Substitutions in a minibinder directed at a DUF5615 family PIN-like protein

The target is a DUF5615 family PIN-like protein from Gaiella sp.

Target sequence: MRLLLDEMWSHQIALQLRRRDHDVIAATEPEHEARYGGLGDDLVFEHAQEDGWAIVTENVGDFERARVGFEHTGQTHYGLIYALAPQFDRNLGARVIGPMVRALDGLLRDHPDHDPYNLVIYLRRDT

Starting binder sequence: QSVEEEMLERYEKLLKKTNLAEDDPISQKAMKLLAKFMAENGGGKASKEAKKEFLEKVKKVLSQ

Co-folded model of the target and the binder:
């Protein structure tokens, strides 16, 4: 599984996951800003499918229309990973980075293939 | 506690009783019902009836 963190998540999460040999990028990284930064959710979703990313987001409503539209027309997507409060509360600032890295590391180890077609996953805390 | 947080917690309790893998088709159907509920009821304004109807749909799916 290959992950794109949306613009709401710290790029430090992507950096730490790459140190663990995972294929993870963030929309907030300078190298990815032109393709994923500041765009509408439909366009971000389309670019993610072209590039082969599952999207990590806290905004279930933002991508539901795009997901349903893809699946209704028989198209496949690389997946949506919902990281929701209170388990992953961005208001905690840097304190959320460690929990996010541990949970996503576990998820990626459980899904070694990079083509998790049409999956919706609610991210769980690493226990 | 927001409606999203409440419904996620209740959903997770139901799912744990099943021992289904996340990628199981039954699990995916239930996860997509939750995503639809959250998208339709964003902003924490779900009625008691909407919450009850959602949970009954999830239970029905998980009992297949």
């Amino acid at each position: 599984m290959r992950l794109l963190l949306d613009e709401m998540w710290s790029h430090q999460i992507a950096l730490q996951l790459r140190r663990r040999d995972h294929d993870v990028i963030a929309a907030t990284e300078p190298e990815h800003e032109a393709r994923y930064g500041g765009l509408g959710d439909d366009l971000v979703f389309e670019h993610a499918q072209e590039d082969g990313w599952a999207i990590v987001t806290e905004n279930v409503g933002d991508f539901e229309r795009a997901r349903v539209g893809f699946e209704h027309t028989g198209q496949t997507h690389y997946g949506l990973i919902y990281a929701l409060a209170p388990q992953f509360d961005r208001n905690l600032g840097a304190r959320v980075i460690g929990p996010m890295v541990r949970a996503l590391d576990g998820l990626l180890r459980d899904h070694p293939d990079h083509d998790p077609y049409n999956l919706v996953i609610y991210l769980r805390r690493d226990t | 506690q927001s409606v999203e947080e409440e419904m996620l917690e209740r959903y997770e309790k139901l799912l744990k009783k099943t021992n289904l893998a996340e990628d199981d088709p039954i699990s995916q159907k239930a996860m997509k019902l939750l995503a639809k509920f959250m998208a339709e009821n964003g902003g924490g304004k779900a009625s008691k009836e909407a919450k009850k109807e959602f949970l009954e749909k999830v239970k029905k799916v998980l009992s297949q």

All structures and all changes in binding described here are computational predictions, and none has been confirmed by measurement.

The first step introduces K32R/L34V/A39P, and predicted affinity decreases sharply from that of the starting design. No reliable bound structure emerges. In the starting binder, Lys32 forms a salt bridge with target Glu71 close to target Arg67, while Leu34 rests on target Tyr122 and Ala39 on target Glu64. All three positions lie in the binder's second helix, which proline could distort, although the substitutions cannot be separated.

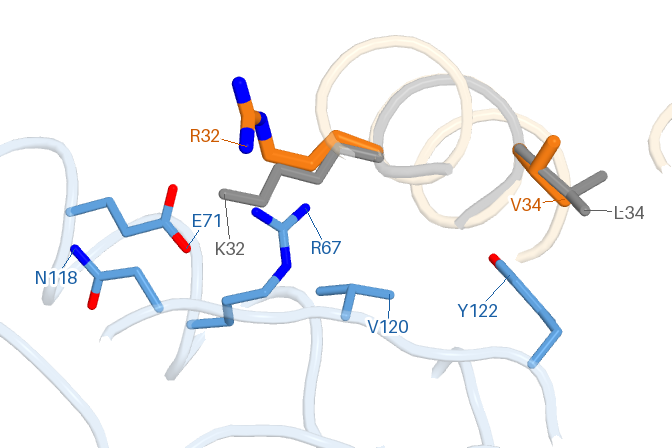
K32R and L34V on the earlier pose near target Arg67, Glu71 and Tyr122, with old side chains gray, new ones orange and target residues blue. Here and below, any dashes link polar atoms that lie close in one sampled model; the discussion ignores those that don't recur across predictions.

The E22L/K32D/A39F variant is predicted to bind the target much worse, and its placement is uncertain. Binder Glu22, in a loop, only grazes target Leu107, His111, Ile121 and Tyr122, so it has little to lose. Aspartate at position 32, however, would offer a negative charge to target Glu71 in place of a salt bridge, and phenylalanine at 39 may crowd target Glu64.

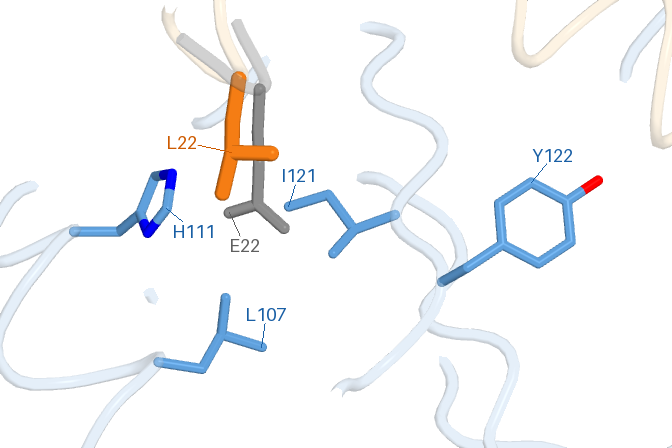
E22L on the earlier pose, with target Leu107, His111, Ile121 and Tyr122.

With E5P alone, the modelled interaction loses much of its strength against the running best, still the starting design. Glu5, in the binder's first helix, lies against target Ala85 and Pro86, whereas the variant has no dependable docked position. Proline lacks the amide hydrogen used in helical bonding and may disturb the start of this helix.

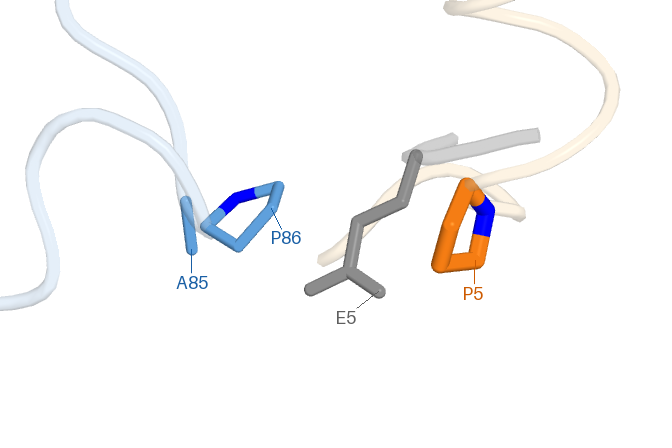
E5P on the earlier pose, with target Ala85 and Pro86.

Predicted binding by the K16R/A35Q/A39V variant trails far behind that of the running best, with no trustworthy complex. Binder Lys16 has no persistent target contact. Ala35 and Ala39 both meet target Glu64, and the backbone of Ala35 hydrogen-bonds to target Tyr122. These alanines may let the second helix approach more closely than larger residues would.

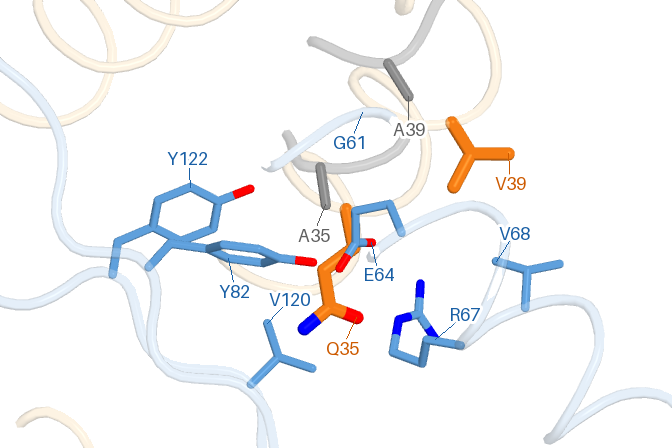
A35Q and A39V, with target Glu64, Arg67, Tyr82 and Tyr122.

D23F likely makes the binder far looser than the running best. Asp23, in the binder's loop, touches target Leu119. Although phenylalanine might seem a good partner for leucine, the variant cannot be placed reliably. The loop may need a small polar residue to hold its shape, but the contacts do not establish this.

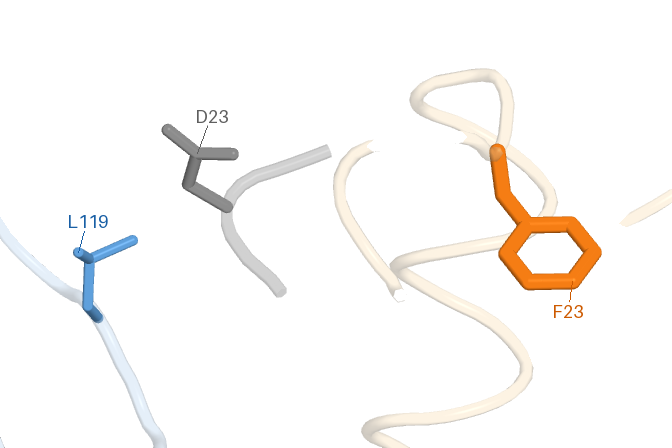
D23F on the earlier pose, with target Leu119.

The L15Y/E22Q/M31Q variant's predicted grip on the target is much tighter than before, and it becomes the running best. Binder Tyr15 reaches target Arg124, where leucine had no lasting contact. Gln22 settles against target Ile121 and Arg124 and hydrogen-bonds to the Tyr122 backbone. Gln31 keeps the methionine's packing against target Val120 and Tyr122 and hydrogen-bonds to the backbone of both. Elsewhere, binder Glu12 gains a salt bridge with target Arg124 and Asp23 a hydrogen bond to target His111, while Met38 leaves target Leu84. Glutamine can both donate and accept hydrogen bonds, which plausibly suits this exposed strand, but no single substitution can be credited.

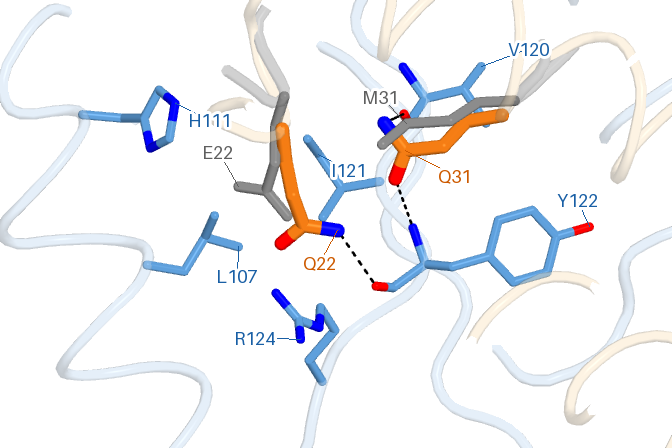
M31Q and E22Q, with target Val120, Ile121, Tyr122 and Arg124.

Following E4M/L8F/K16D, computed affinity increases over the running best, and these substitutions are also carried forward. In the first helix, Leu8 had been touching target Leu84, and the broader Phe8 covers Pro86 and Tyr122 as well. Asp16 forms a salt bridge with target Arg124, replacing a like-charged lysine that only brushed it. Met4, like the glutamate before it, makes no regular contact. Binder Tyr11 and Glu12 now engage target Tyr122, while Tyr15 and Gln22 lose their packing on Arg124 and Gln22 its hydrogen bond. Wider nonpolar contact and better charge pairing may both contribute.

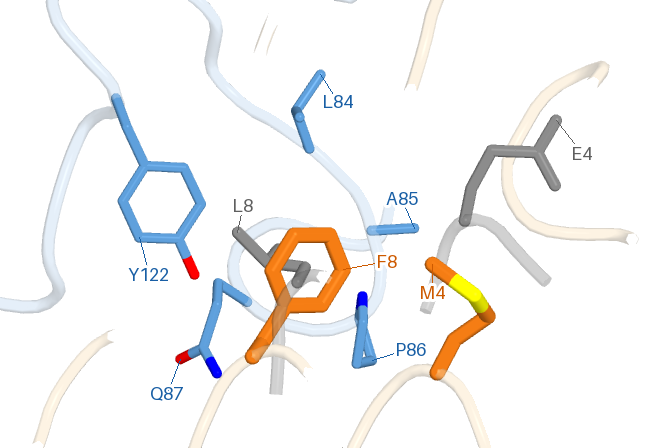
L8F and E4M, with target Leu84, Pro86 and Tyr122.

The E12F/Q28F/A35L variant is expected to bind the target far worse, and no credible arrangement is found. The phenylalanine side chains cannot reproduce the bonds from binder Glu12 to target Tyr122 and Arg124, or from Gln28 to the target Val120 backbone. Leucine may also be too large for the space that binder Ala35 occupies against target Glu64 and Tyr82.

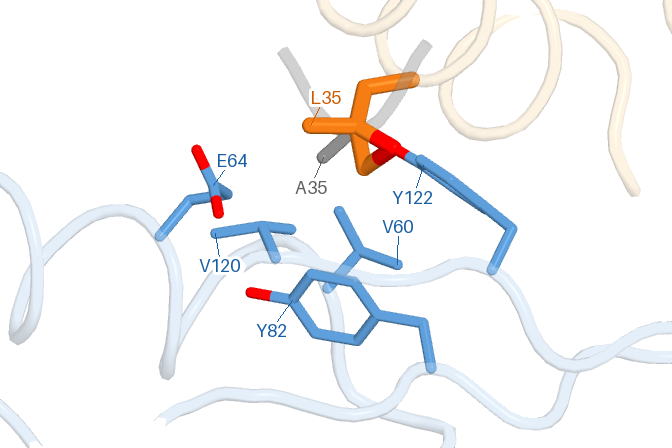
A35L, with target Val60, Glu64, Tyr82 and Tyr122.

The interaction computed for E12K/Q22R/L34V is much weaker than that of the running best and has no well-defined geometry. Lysine reverses the charge that paired binder Glu12 with target Arg124. Arginine adds another positive charge where Gln22 lay against target Ile121, and valine shortens the side chain that reached target Tyr122. Repulsion from Arg124 is one plausible cause.

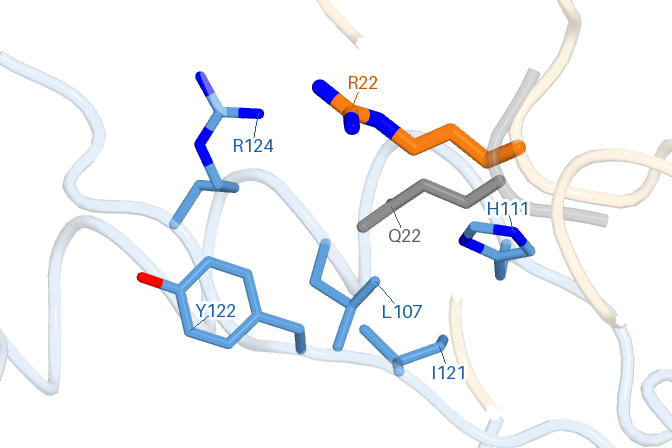
Q22R on the earlier pose, with target Ile121, Tyr122 and Arg124.

Binding by the A39P variant is predicted to fall well short of the running best. Binder Ala39 sits against target Val60 and Glu64, and with proline there the docking becomes uncertain. Disruption of the second helix is a likely explanation. Since this substitution is damaging alone, it may also have been sufficient to cause the loss in the first step.

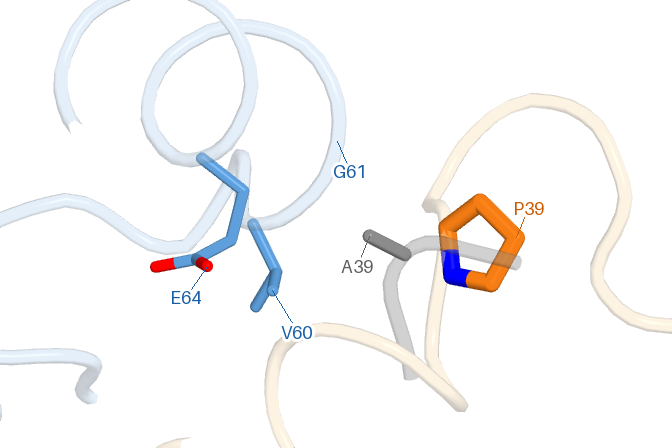
A39P, with target Val60, Gly61 and Glu64.

E5L/A35L/A39G probably yields a much looser binder than the running best, again without a reliable complex. Leucine replaces binder Glu5 beside target Pro86, and a second leucine enlarges position 35 against target Glu64 and Tyr82. Glycine removes the methyl group that met target Val60 and Glu64 and tends to destabilize helices. Any of these changes could be responsible.

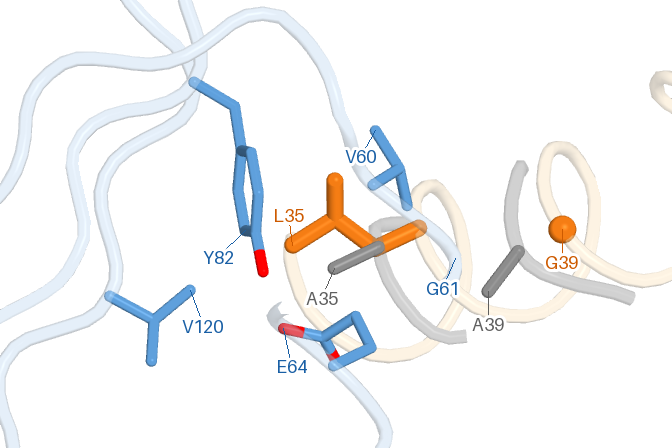
A35L and A39G, with target Val60, Glu64 and Tyr82.

For F8M/E12V/Y15N, the modelled hold on the target is far looser than before. Binder Met8 retains target Tyr122 but gives up Leu84 and Pro86. Val12 has no consistent contact, abandoning the glutamate's bonds to target Tyr122 and Arg124, and Asn15 only skims Arg124, as tyrosine did. Binder Tyr11, Ala35 and Ala39 also lose contacts, which small gains at Glu5, Glu9 and Gln31 evidently do not offset. The smaller side chains appear to fill this part of the interface less well.

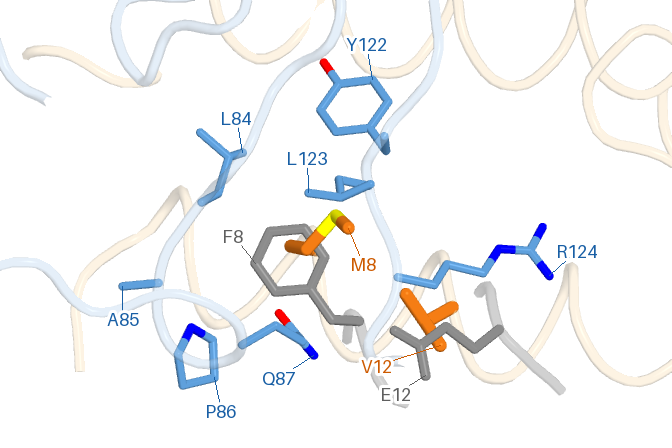
F8M and E12V, with target Leu84, Pro86, Tyr122 and Arg124.

Predicted affinity after Y11V/E12K/K32R decreases steeply relative to the running best, and the binding mode is unresolved. Valine removes the binder ring that touched target Tyr122, and Lys12 again puts positive charge near target Arg124. Arg32 preserves the charge that pairs with target Glu71 but brings a bulkier group near target Arg67. Neither E12K nor K32R is tested alone, so their shares are unknown.

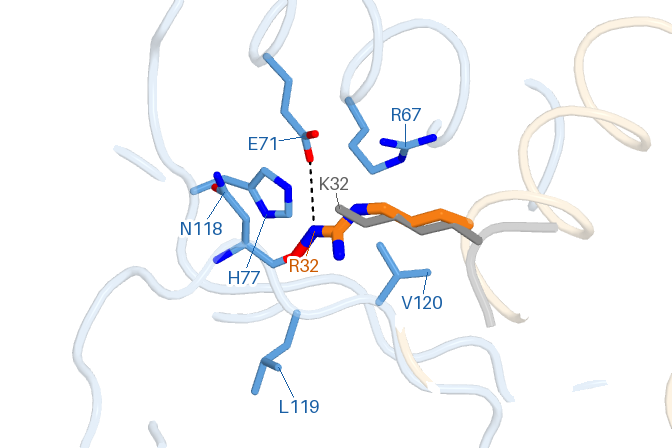
K32R, with target Arg67, Glu71, Asn118 and Val120.

The D23F/S27G/A50I variant is computed to bind much worse than the running best and cannot be docked with confidence. Neither binder Ser27, in the second helix, nor Ala50, in the third, maintains a target contact, though both could affect the fold. The replacement of Asp23 beside target Leu119, already unfavorable alone, may be enough to explain the result.

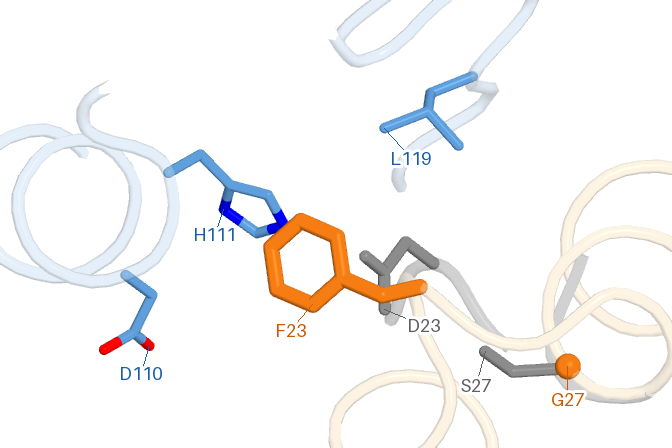
D23F and S27G on the earlier pose, with target Asp110, His111 and Leu119.

With E12L, the predicted interaction gains strength, and this variant becomes the running best. Binder Leu12 gives up the glutamate's salt bridge with target Arg124 and its hydrogen bond to Tyr122, lying instead against Gln87 and Arg124. The first helix adjusts: Glu5 gains target Ala85, Glu9 gains Pro86, Phe8 trades Pro86 for Gln87, and Tyr11 leaves Tyr122. Binder Gln31 loses its hydrogen bond to the Tyr122 backbone. Leucine favors helices and may fit the aliphatic parts of Gln87 and Arg124, while binder Asp16 still supplies a counter-charge. Hydrophobicity alone may not suffice, since valine and phenylalanine appeared here in poorer variants, albeit with other substitutions.

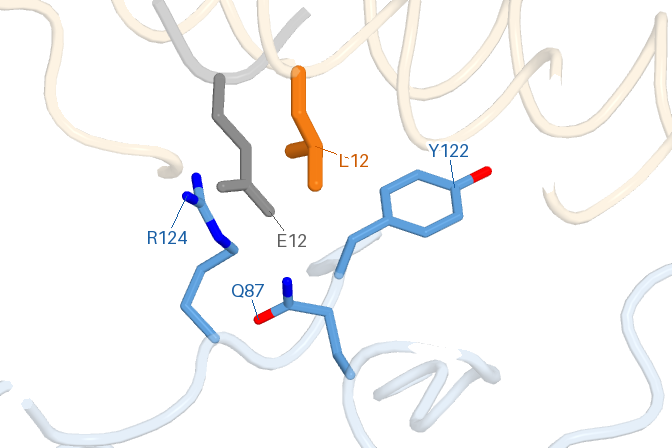
E12L, with target Gln87, Tyr122 and Arg124.

Modelled binding by the E5F variant lags far behind that of the running best. Where binder Glu5 touched target Ala85 and Pro86, Phe5 meets Pro86 and Gln87, and the binder shifts on the target. Gln22 picks up target Leu107 and Arg124, but Phe8 loses target Leu84, Gln87 and Tyr122. The new ring seems to gain its contacts at the cost of dislodging a more valuable one.

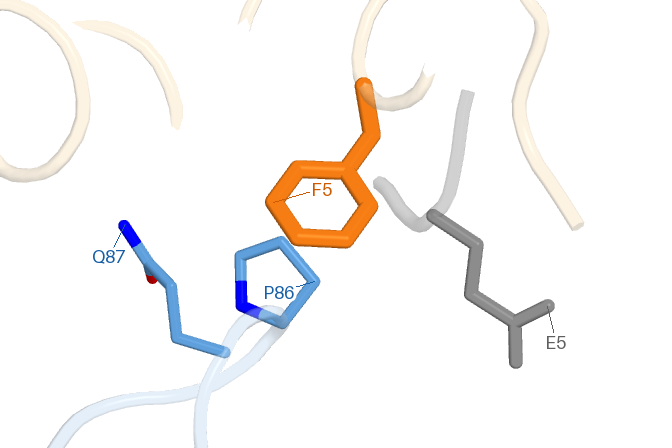
E5F, with the old binder laid onto the new pose, beside target Pro86 and Gln87.

L12F/Q31W/A35V likely leaves the binder much looser than the running best. Binder Phe12 keeps target Arg124 and exchanges Gln87 for Tyr122. Trp31 lies against target Val120 and Ile121 but lacks the glutamine's hydrogen bonds to Val120 and Tyr122. Val35 touches target Glu64 and loses the alanine's backbone bond to Tyr122. Binder Glu5, Glu9 and Met38 also shed contacts, suggesting that the added bulk keeps the helices from seating properly.

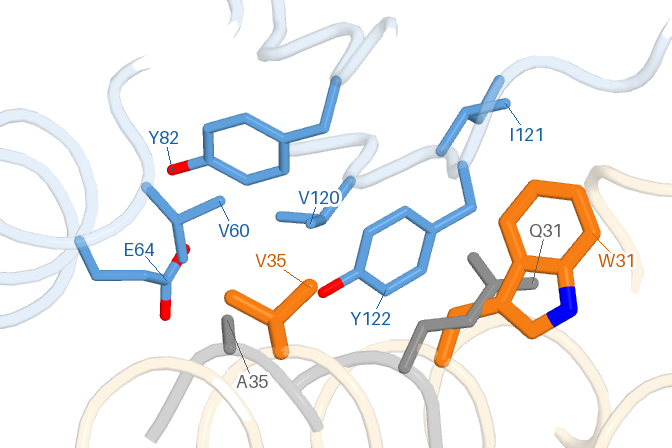
Q31W and A35V, with target Glu64, Val120, Ile121 and Tyr122.

The expected grip of the E9I/Q22D/Q28W variant is much looser than before, with no convincing bound structure. Binder Glu9 had touched target Pro86, while Gln22 and Gln28 hydrogen-bonded to the target backbone at Tyr122 and Val120, respectively. Aspartate is shorter and its side chain cannot donate a hydrogen bond, and tryptophan is far bulkier, so both links to the strand may be lost.

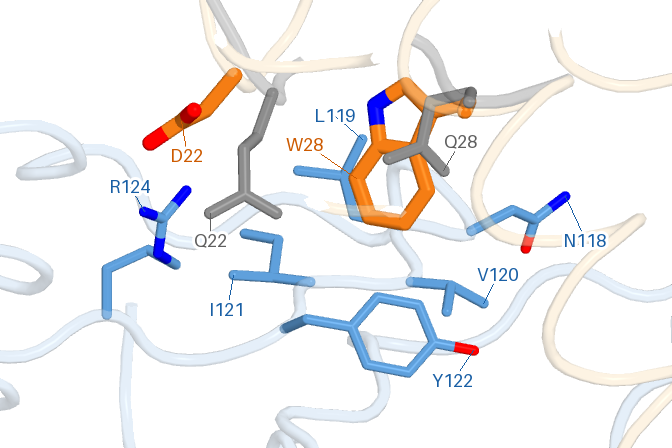
Q28W and Q22D on the earlier pose, with target Leu119, Val120, Ile121 and Tyr122.

Following Q31E, predicted affinity decreases greatly, and the complex is no longer reliably modelled. Binder Gln31 hydrogen-bonds to the backbone of target Val120 and rests against Tyr122. Glutamate has nearly the same shape but cannot donate to a backbone carbonyl. Because neutral methionine was tolerated here in the starting design, the cost of burying a negative charge probably matters beyond the lost bond.

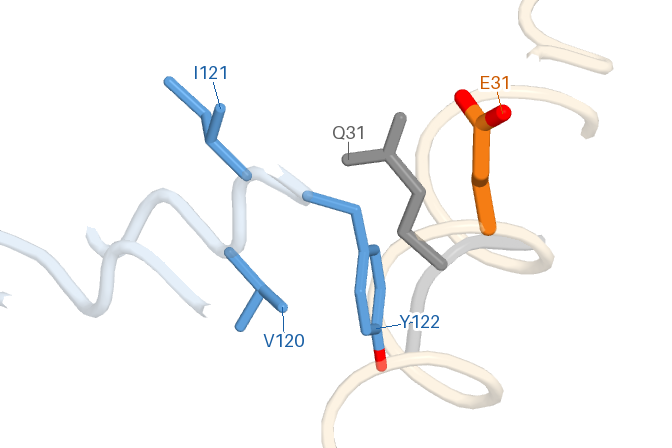
Q31E on the earlier pose, with target Val120, Ile121 and Tyr122.

The best design overall is the one reached with E12L, which carries E4M/L8F/E12L/L15Y/K16D/E22Q/M31Q. It is predicted to bind far better than the starting design, through a confidently modelled interface.

Final binder sequence: QSVMEEMFERYLKLYDKTNLAQDDPISQKAQKLLAKFMAENGGGKASKEAKKEFLEKVKKVLSQ

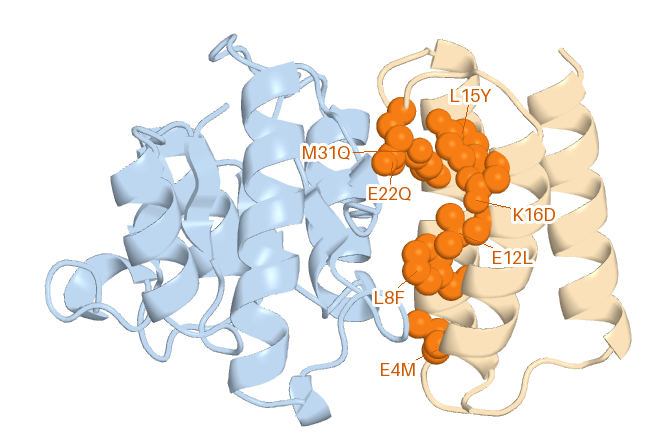
The final complex, with the target pale blue, the binder pale orange and side chains that differ from the start as orange spheres.

The predictions favor a binder that surrounds target Tyr122 and hydrogen-bonds to the strand from Val120 to Tyr122. Glutamines at binder positions 22, 28 and 31 supply neutral polar groups for that backbone, while Phe8 and Leu34 flank the tyrosine. Along the first helix, the favored pattern is an aromatic ring at 8 against target Leu84 and Gln87, leucine at 12 against Gln87 and Arg124, and aspartate at 16 to pair with Arg124. Along the second, it is lysine at 32 for target Glu71, methionine at 38 for Val60 and Leu84, and alanines at 35 and 39, where the helix runs close to the target.

The clearest things to avoid, each predicted to be costly alone, are proline at binder positions 5 or 39, phenylalanine at 5 or 23, and glutamate at 31. Combined substitutions argue more tentatively against positive charge near target Arg124, negative charge facing target Glu71, and bulkier side chains at binder positions 28, 31, 35 and 39.